The target is a bacterial four helix bundle protein.

Target sequence: MKITKFQDLEIWQLAIDLVILVYKLSNGVKFTRDFGLRDQVRRAVVSIVSNIAEGFEMNNNNDFIRFLRIAKGSTGEVKTQLIIAWRLNYISEAEFKDVLAKLDMLSLKIGKFISYLLSKRKNKEFTTR

Starting binder sequence: DVEELVNSLYYGGPSGSPEAQFYADALAAIVSERVLRDALSRMTSAERRRLRRLAGRDPEAQADAYLEAYSRVKAEE

Predicted starting complex, target first:
């Protein structure tokens, strides 16, 4: 495969959009005053996109899979923190359903990509270059 | 014209076989439908014909051929 930049990956683009959305939601009046939860969810959502990019830059399938698994784990962390935020009324039900749908879709796509990379465990067949 | 290629590459149709769906899912993690559609419209007639021949025959080869042609189109931006 001839993808040469992680910015060209759909999962990276979806992850960066999710970061922006979570930062916007965590700036809400009630949410922004909970410094602990705000900081935690921001770190977790940045971890998703950072691990996608870092795994890509490792330029081999086994390392990419390892970092993608970490990114997928971070989607679960963000989901839990957003459920907490919703139950505390920091975000509306409409906001929660929207961000959760995006998060679940990203998690699924990361999983599908991991499966693909497992099928291509010949390092020469998939590279970042 | 490109709708049949979008269906096979991005959605795994019309067959919907497990292999076709597997490579469609992989491709959807790499590119959006919009990006895939745009790239298909900018490919040469020869590139699109090759993708059509591979559709329903070899989903892995079709996905690989798409990504190769996509890389060329992207480099020209």
């Amino acid at each position: 495969m001839k993808i040469t930049k992680f910015q060209d990956l759909e999962i990276w683009q979806l992850a960066i959009d999710l970061v922006i959305l979570v930062y916007k939601l965590s700036n809400g009046v009630k949410f922004t005053r909970d410094f602990g939860l705000r900081d935690q969810v921001r770190r977790a959502v940045v971890s998703i996109v950072s691990n996608i990019a870092e795994g890509f830059e490792m330029n081999n399938n086994n390392d990419f899979i390892r970092f993608l698994r970490i990114a997928k784990g971070s989607t679960g962390e963000v989901k839990t923190q957003l459920i907490i935020a919703w139950r505390l009324n920091y975000i509306s039900e409409a906001e929660f359903k929207d961000v959760l749908a995006k998060l679940d879709m990203l998690s699924l796509k990361i999983g599908k990509f991991i499966s693909y990379l497992l099928s291509k465990r010949k390092n020469k067949e998939f590279t970042t270059r | 014209d490109v709708e049949e290629l979008v269906n096979s590459l991005y959605y795994g149709g019309p067959s919907g076989s497990p292999e076709a769906q597997f490579y469609a899912d992989a491709l959807a993690a790499i590119v959006s439908e919009r990006v895939l559609r745009d790239a298909l419209s900018r490919m040469t007639s020869a590139e699109r014909r090759r993708l059509r021949r591979l559709a329903g025959r070899d989903p892995e080869a079709q996905a690989d051929a798409y990504l190769e042609a996509y890389s060329r189109v992207k480099a020209e931006e």

All structures and binding effects here are computational predictions, with no experimental measurements behind them.

How does the starting binder fare with S32R and L67I, given that its loop residue S32 grazes target E10 and L67, in helix 5, grazes target K2?

Prediction: The variant ranks far worse, so the starting design remains the current lead. No reliable complex emerges, and such light original contacts do not explain the loss.

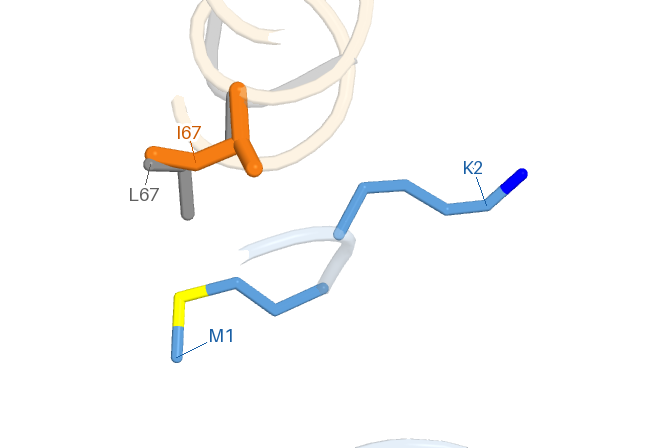
L67I is overlaid on the earlier design's pose near target M1 and K2, with the old side chain gray, the new one orange and target residues blue. The close-ups each come from a single predicted structure, whose polar contacts are dashed; some don't hold up in repeat predictions, and the text doesn't count them.

Binder A29, in helix 2, rests against target K109 and F113 and forms backbone hydrogen bonds with target E10 and I11. What happens when A29Q is paired with L67R, beside target K2?

Prediction: Binding is expected to diminish sharply. The binder cannot be placed with confidence. Glutamine may be too large where the backbones meet, though arginine could also be repelled by the target's lysine.

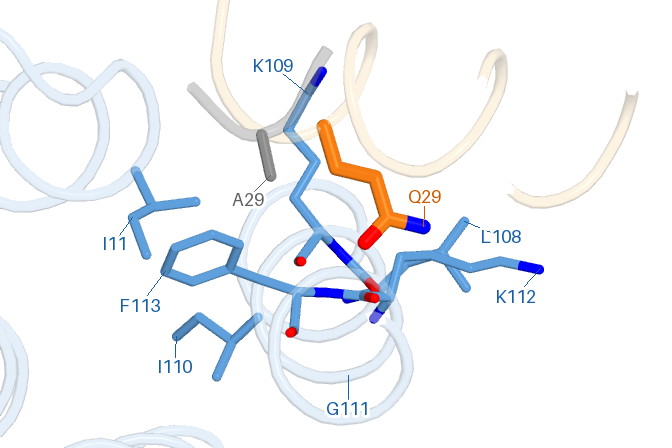
A29Q is laid onto the earlier pose, with target I11 and L108 through F113.

What comes of P18E in binder helix 2 and V73I in helix 5, where neither original residue keeps a contact with the target?

Prediction: This variant ranks better and becomes the current lead, carrying both mutations forward. The new residues make no lasting target contact either. Replacing proline may steady helix 2, but that effect cannot be separated from V73I.

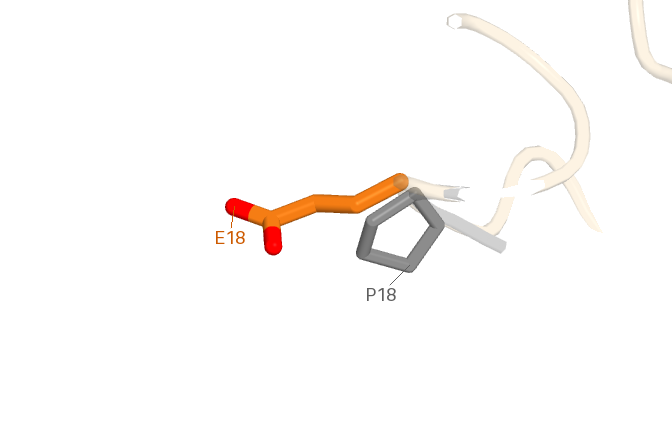
P18E is shown with no target residue near enough to draw.

In the current lead, L67 lies against target M1, and K74, also in helix 5, forms a salt bridge with target D8. What do L67I and K74R do?

Prediction: They are predicted to diminish binding greatly. I67 only brushes target M1 and K2, while R74 keeps the bridge but sits near the positive target K5. Looser packing and repulsion may outweigh a backbone hydrogen bond regained between binder A29 and target E10.

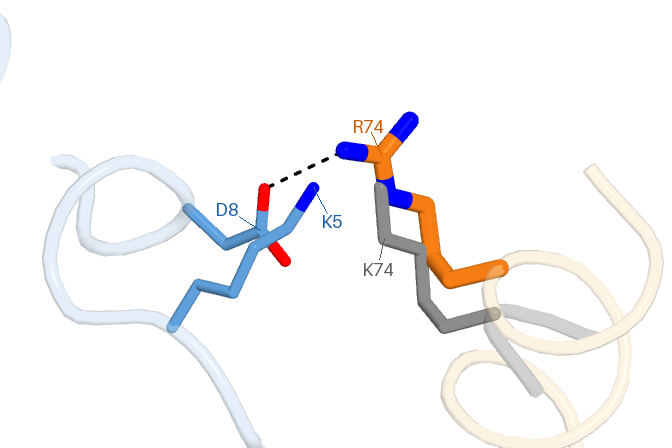
K74R appears with target K5 and D8.

In binder helix 2, F22 lies across target S115, Y116 and S119, while I30 nestles against target M1, I3 and F113 and shares a backbone hydrogen bond with target E10. How do F22D and I30Q fare?

Prediction: The pair ranks far worse than the current lead. No dependable binding arrangement is found, plausibly because polar side chains replace two hydrophobic ones that covered the target's surface.

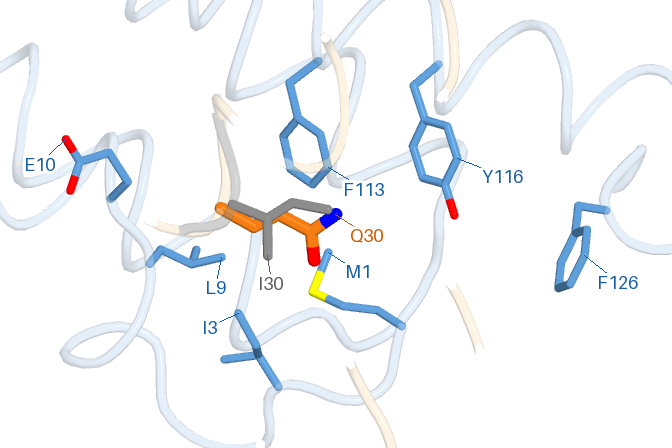
I30Q is shown among target M1, I3, L9, E10, F113, Y116 and F126.

Binder D25, in helix 2, leans on target K112 and forms a salt bridge with it. What if D25E accompanies I30V, at the patch formed by target M1, I3 and F113?

Prediction: Modelled binding diminishes steeply. The binder's placement becomes uncertain. Charge and hydrophobic character are preserved, which suggests that side chain length matters at one or both sites.

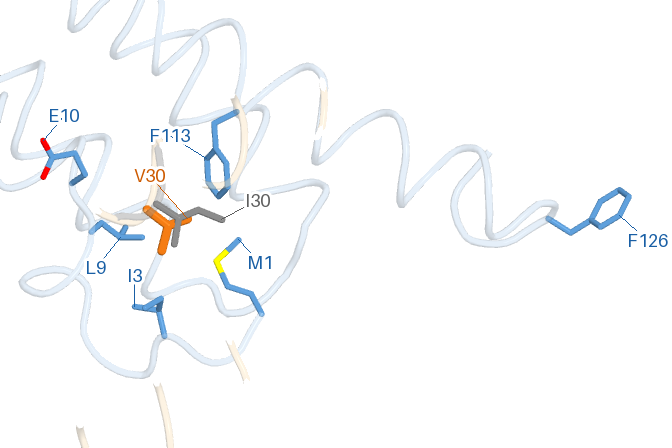
I30V is drawn with target M1, I3, L9, E10, F113 and F126.

The backbone of binder A28, in helix 2, hydrogen bonds to target K109. What follows from A28R together with F22E, which replaces the ring lying on target S115, Y116 and S119?

Prediction: The design ranks much worse. It has no convincing bound position. Losing the ring may cost packing, and arginine may be unwelcome beside the target's lysine.

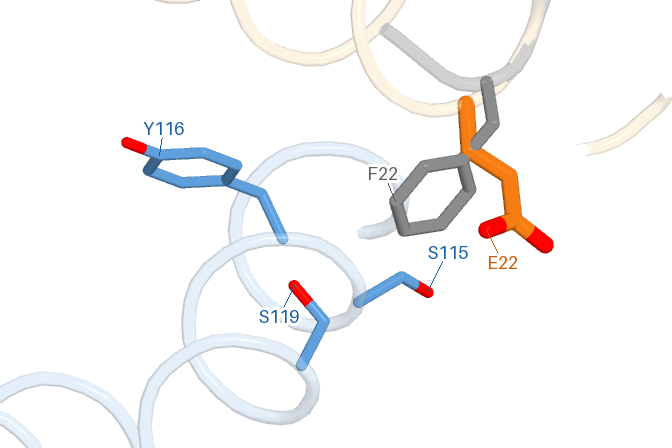
F22E appears beside target S115, Y116 and S119.

Binder A29 touches target K109 and F113 and bonds to the backbone of target I11, while binder S71, in helix 5, hydrogen bonds to the backbone of target K2. What is the effect of A29I with S71D?

Prediction: Together they are expected to diminish binding substantially. The complex is unresolved. Isoleucine, like glutamine, may crowd the alanine site, and aspartate lacks serine's hydrogen bond donor.

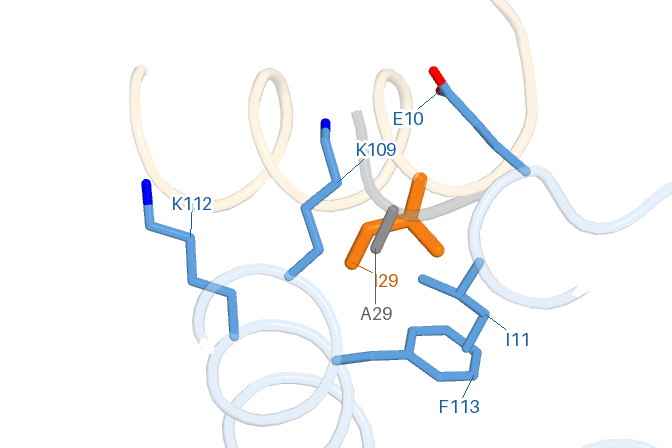
A29I is shown with target E10, I11, K109, K112 and F113.

How does the binder respond to Y23F, where its helix 2 tyrosine meets target Y116, combined with I30V, against target M1, I3 and F113?

Prediction: It ranks far worse. No trustworthy placement results. Both variants containing I30V fare badly, hinting that valine underfills the site, although the lost tyrosine hydroxyl may matter too.

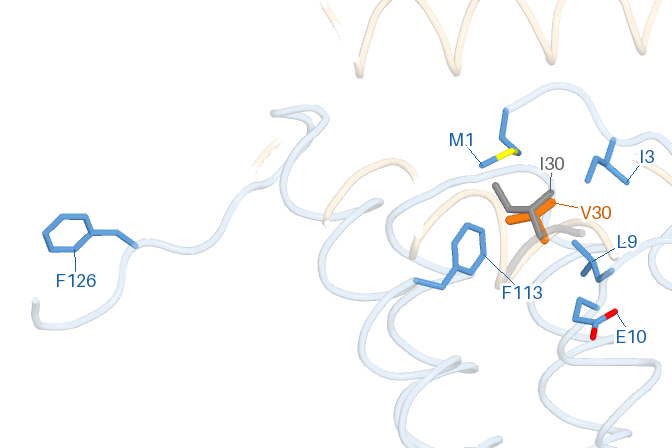
I30V sits among target M1, I3, L9, E10, F113 and F126.

Binder I30 contacts target M1, I3 and F113, and binder L67 also touches target M1. Where do I30L and L67M leave the design?

Prediction: Computed binding is greatly diminished. Yet L30 keeps those partners and its backbone bond to target E10, M67 settles against target I3, and binder A29 regains its backbone bond to target E10. These contacts do not account for the drop.

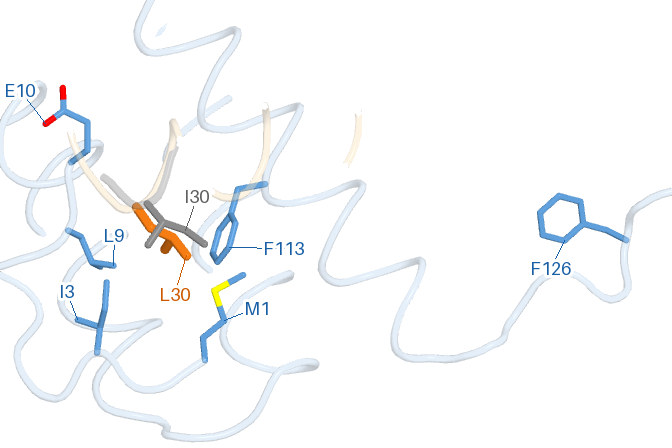
I30L is pictured with target M1, I3, L9, E10, F113 and F126.

Binder A26, in helix 2, sits against target Y116, and binder S71 bonds to the backbone of target K2. What do A26F and S71K bring?

Prediction: The result ranks much worse. How the chains meet is now unclear. Phenylalanine may not fit in alanine's space, and lysine may be unable to reproduce serine's short hydrogen bond.

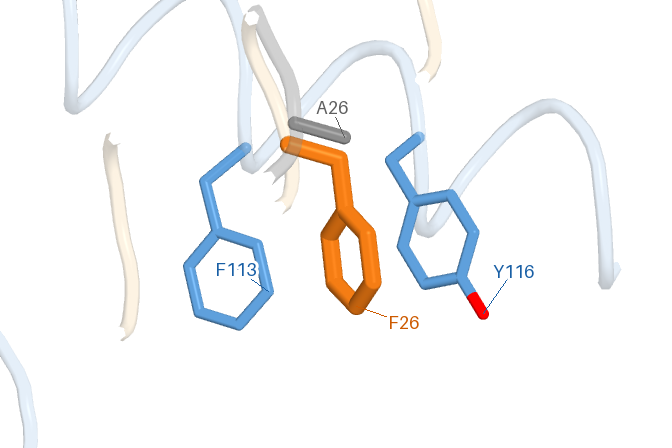
A26F appears with target F113 and Y116.

What if the binder combines F22E, facing target S115, Y116 and S119, with S71D, at the hydrogen bond to target K2?

Prediction: This combination is predicted to diminish binding severely. It yields no credible complex. Lost aromatic packing and a lost hydroxyl are both plausible causes, but neither mutation is tested alone.

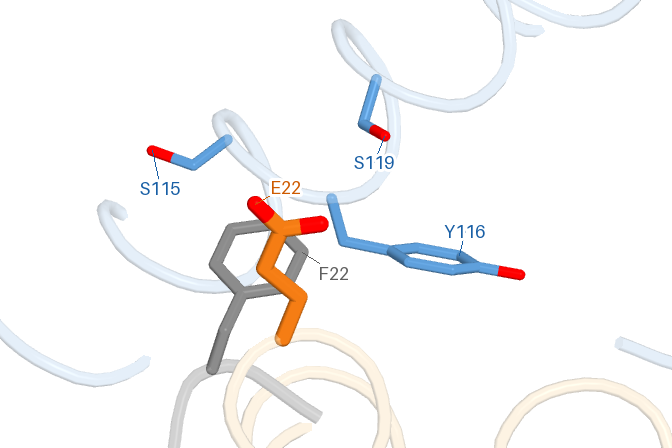
F22E is drawn against target S115, Y116 and S119.

Binder I30 meets target M1, I3 and F113, and nearby binder S32 skims target E10. How does I30L do alongside S32A?

Prediction: Against the current lead, it ranks far worse. The bound arrangement is uncertain. Another poor result with leucine suggests that isoleucine's shape matters, though S32A may contribute.

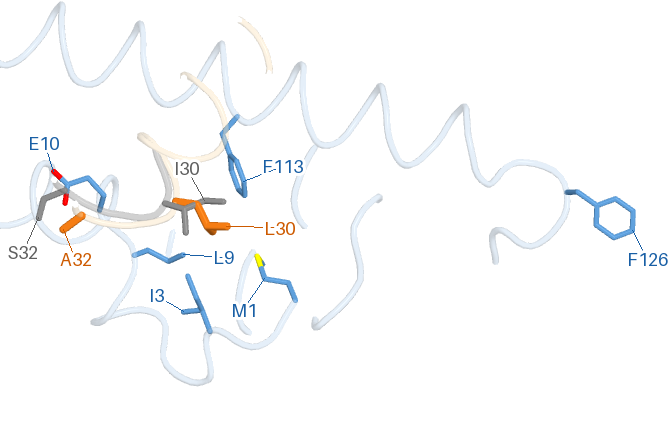
I30L and S32A are shown with target M1, I3, L9, E10, F113 and F126.

With binder L67 resting on target M1 and binder K74 paired with target D8, what is the outcome of L67F and K74N?

Prediction: Expected binding diminishes by a wide margin. F67 still lies against target M1, but N74 holds no lasting target contact. The missing salt bridge is a likely contributor, perhaps along with the ring's bulk.

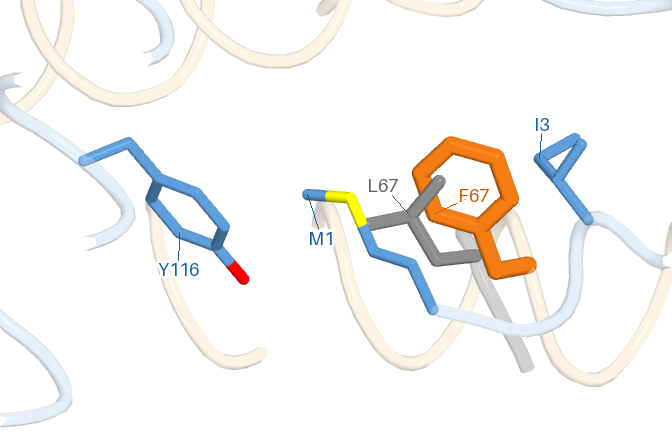
L67F appears near target M1, I3 and Y116.

Binder D64, in helix 5, forms a salt bridge with target K120. What happens when D64F joins F22Y, on the ring covering target S115, Y116 and S119?

Prediction: The variant ranks much worse. It cannot be positioned reliably. Phenylalanine cannot supply the charge pair, which may explain the loss, so the effect of the added hydroxyl remains open.

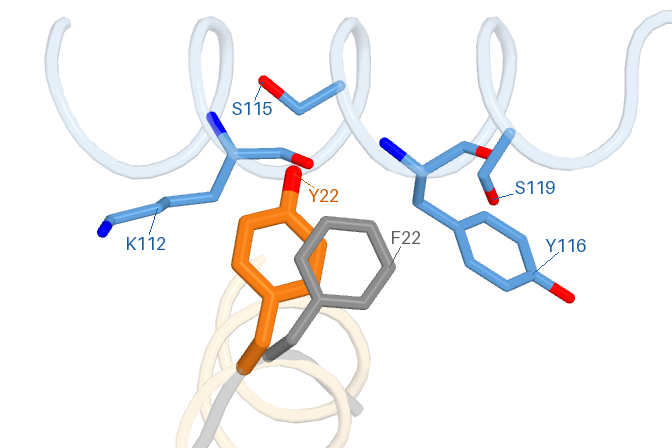
F22Y is overlaid on the earlier pose beside target K112, S115, Y116 and S119.

Neither R50, in binder helix 4, nor Y66, in helix 5, consistently touches the target. How do R50E and Y66F affect the design?

Prediction: They are predicted to boost binding, and both join the current lead. Neither new residue engages the target steadily, but binder A29 regains its backbone bond to target E10. That bond also appears in poorer variants, so the benefit may instead come from the binder's own folding or overall charge.

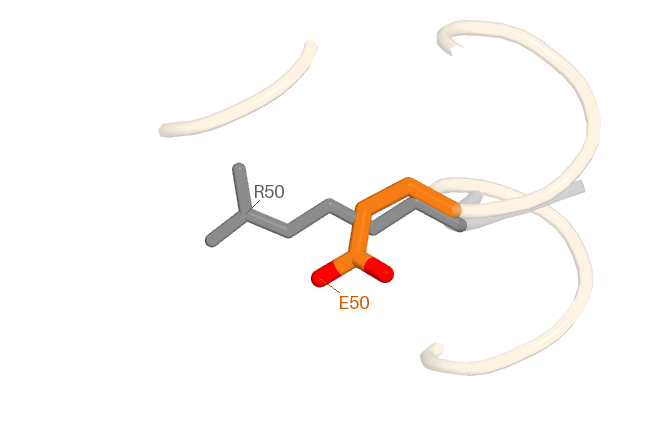
R50E is shown without target residues, as none is close enough.

Binder V31, in a loop, lightly touches target E10, and binder E68, in helix 5, forms a salt bridge with target K2. What do V31R and E68K do?

Prediction: The variant ranks far worse, leaving the current lead unchanged. No well-defined complex is obtained. Reversing the charge probably turns attraction to target K2 into repulsion, and arginine may disturb the loop.

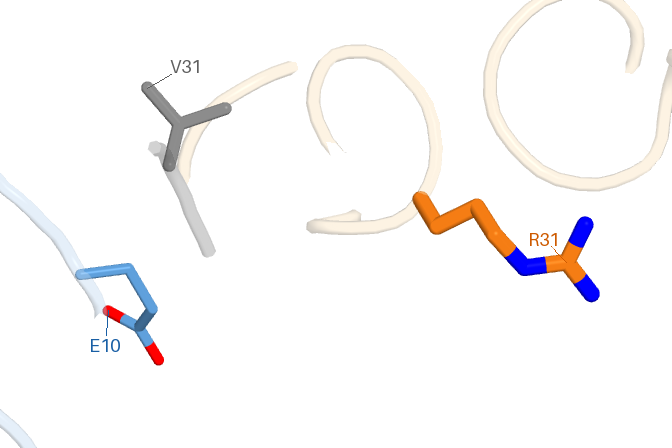
V31R is laid onto the earlier pose next to target E10.

The best design overall carries P18E, R50E, Y66F and V73I, and it ranks far better than the start, with a confidently predicted interface.

Final binder sequence: DVEELVNSLYYGGPSGSEEAQFYADALAAIVSERVLRDALSRMTSAERRELRRLAGRDPEAQADAFLEAYSRIKAEE

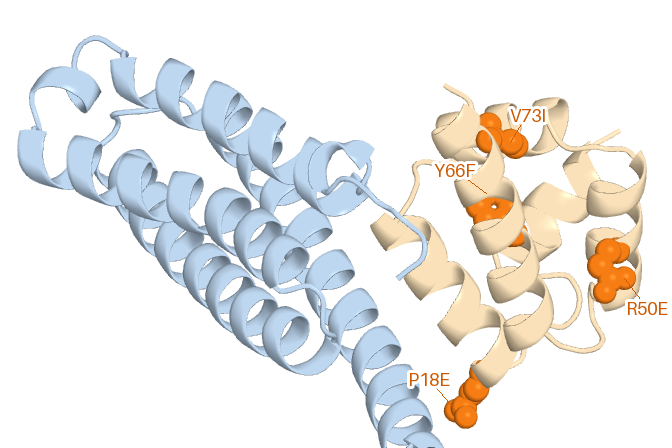
The whole final complex shows the target in pale blue and the binder in pale orange, with side chains that differ from the start as orange spheres.

For this target, the predictions favor an interface carried by binder helices 2 and 5. Helix 2 offers aromatic F22 and Y23 and small A26 around target Y116, small A29 against target K109 and F113, and isoleucine at position 30 against target I3, L9 and F113. Backbone hydrogen bonds link binder A28 to target K109, binder A29 to target E10 and I11, and binder I30 to target E10. Helix 5 adds the ring of Y70 on target I3 and the hydroxyl of S71 at the backbone of target K2.

Around this core, the predictions favor complementary charges: binder D25 with target K112, binder E60 and D64 with target K120, binder E68 with target K2, and binder K74 with target D8. They disfavor variants that break these pairs, enlarge binder A26 or A29, put an acid at position 22, or replace I30, L67 or S71, even conservatively in the case of I30 and L67. Because the mutations come in pairs, these individual preferences are inferences. The predicted gains come from keeping the contact residues intact and changing positions that make no sustained contact with the target.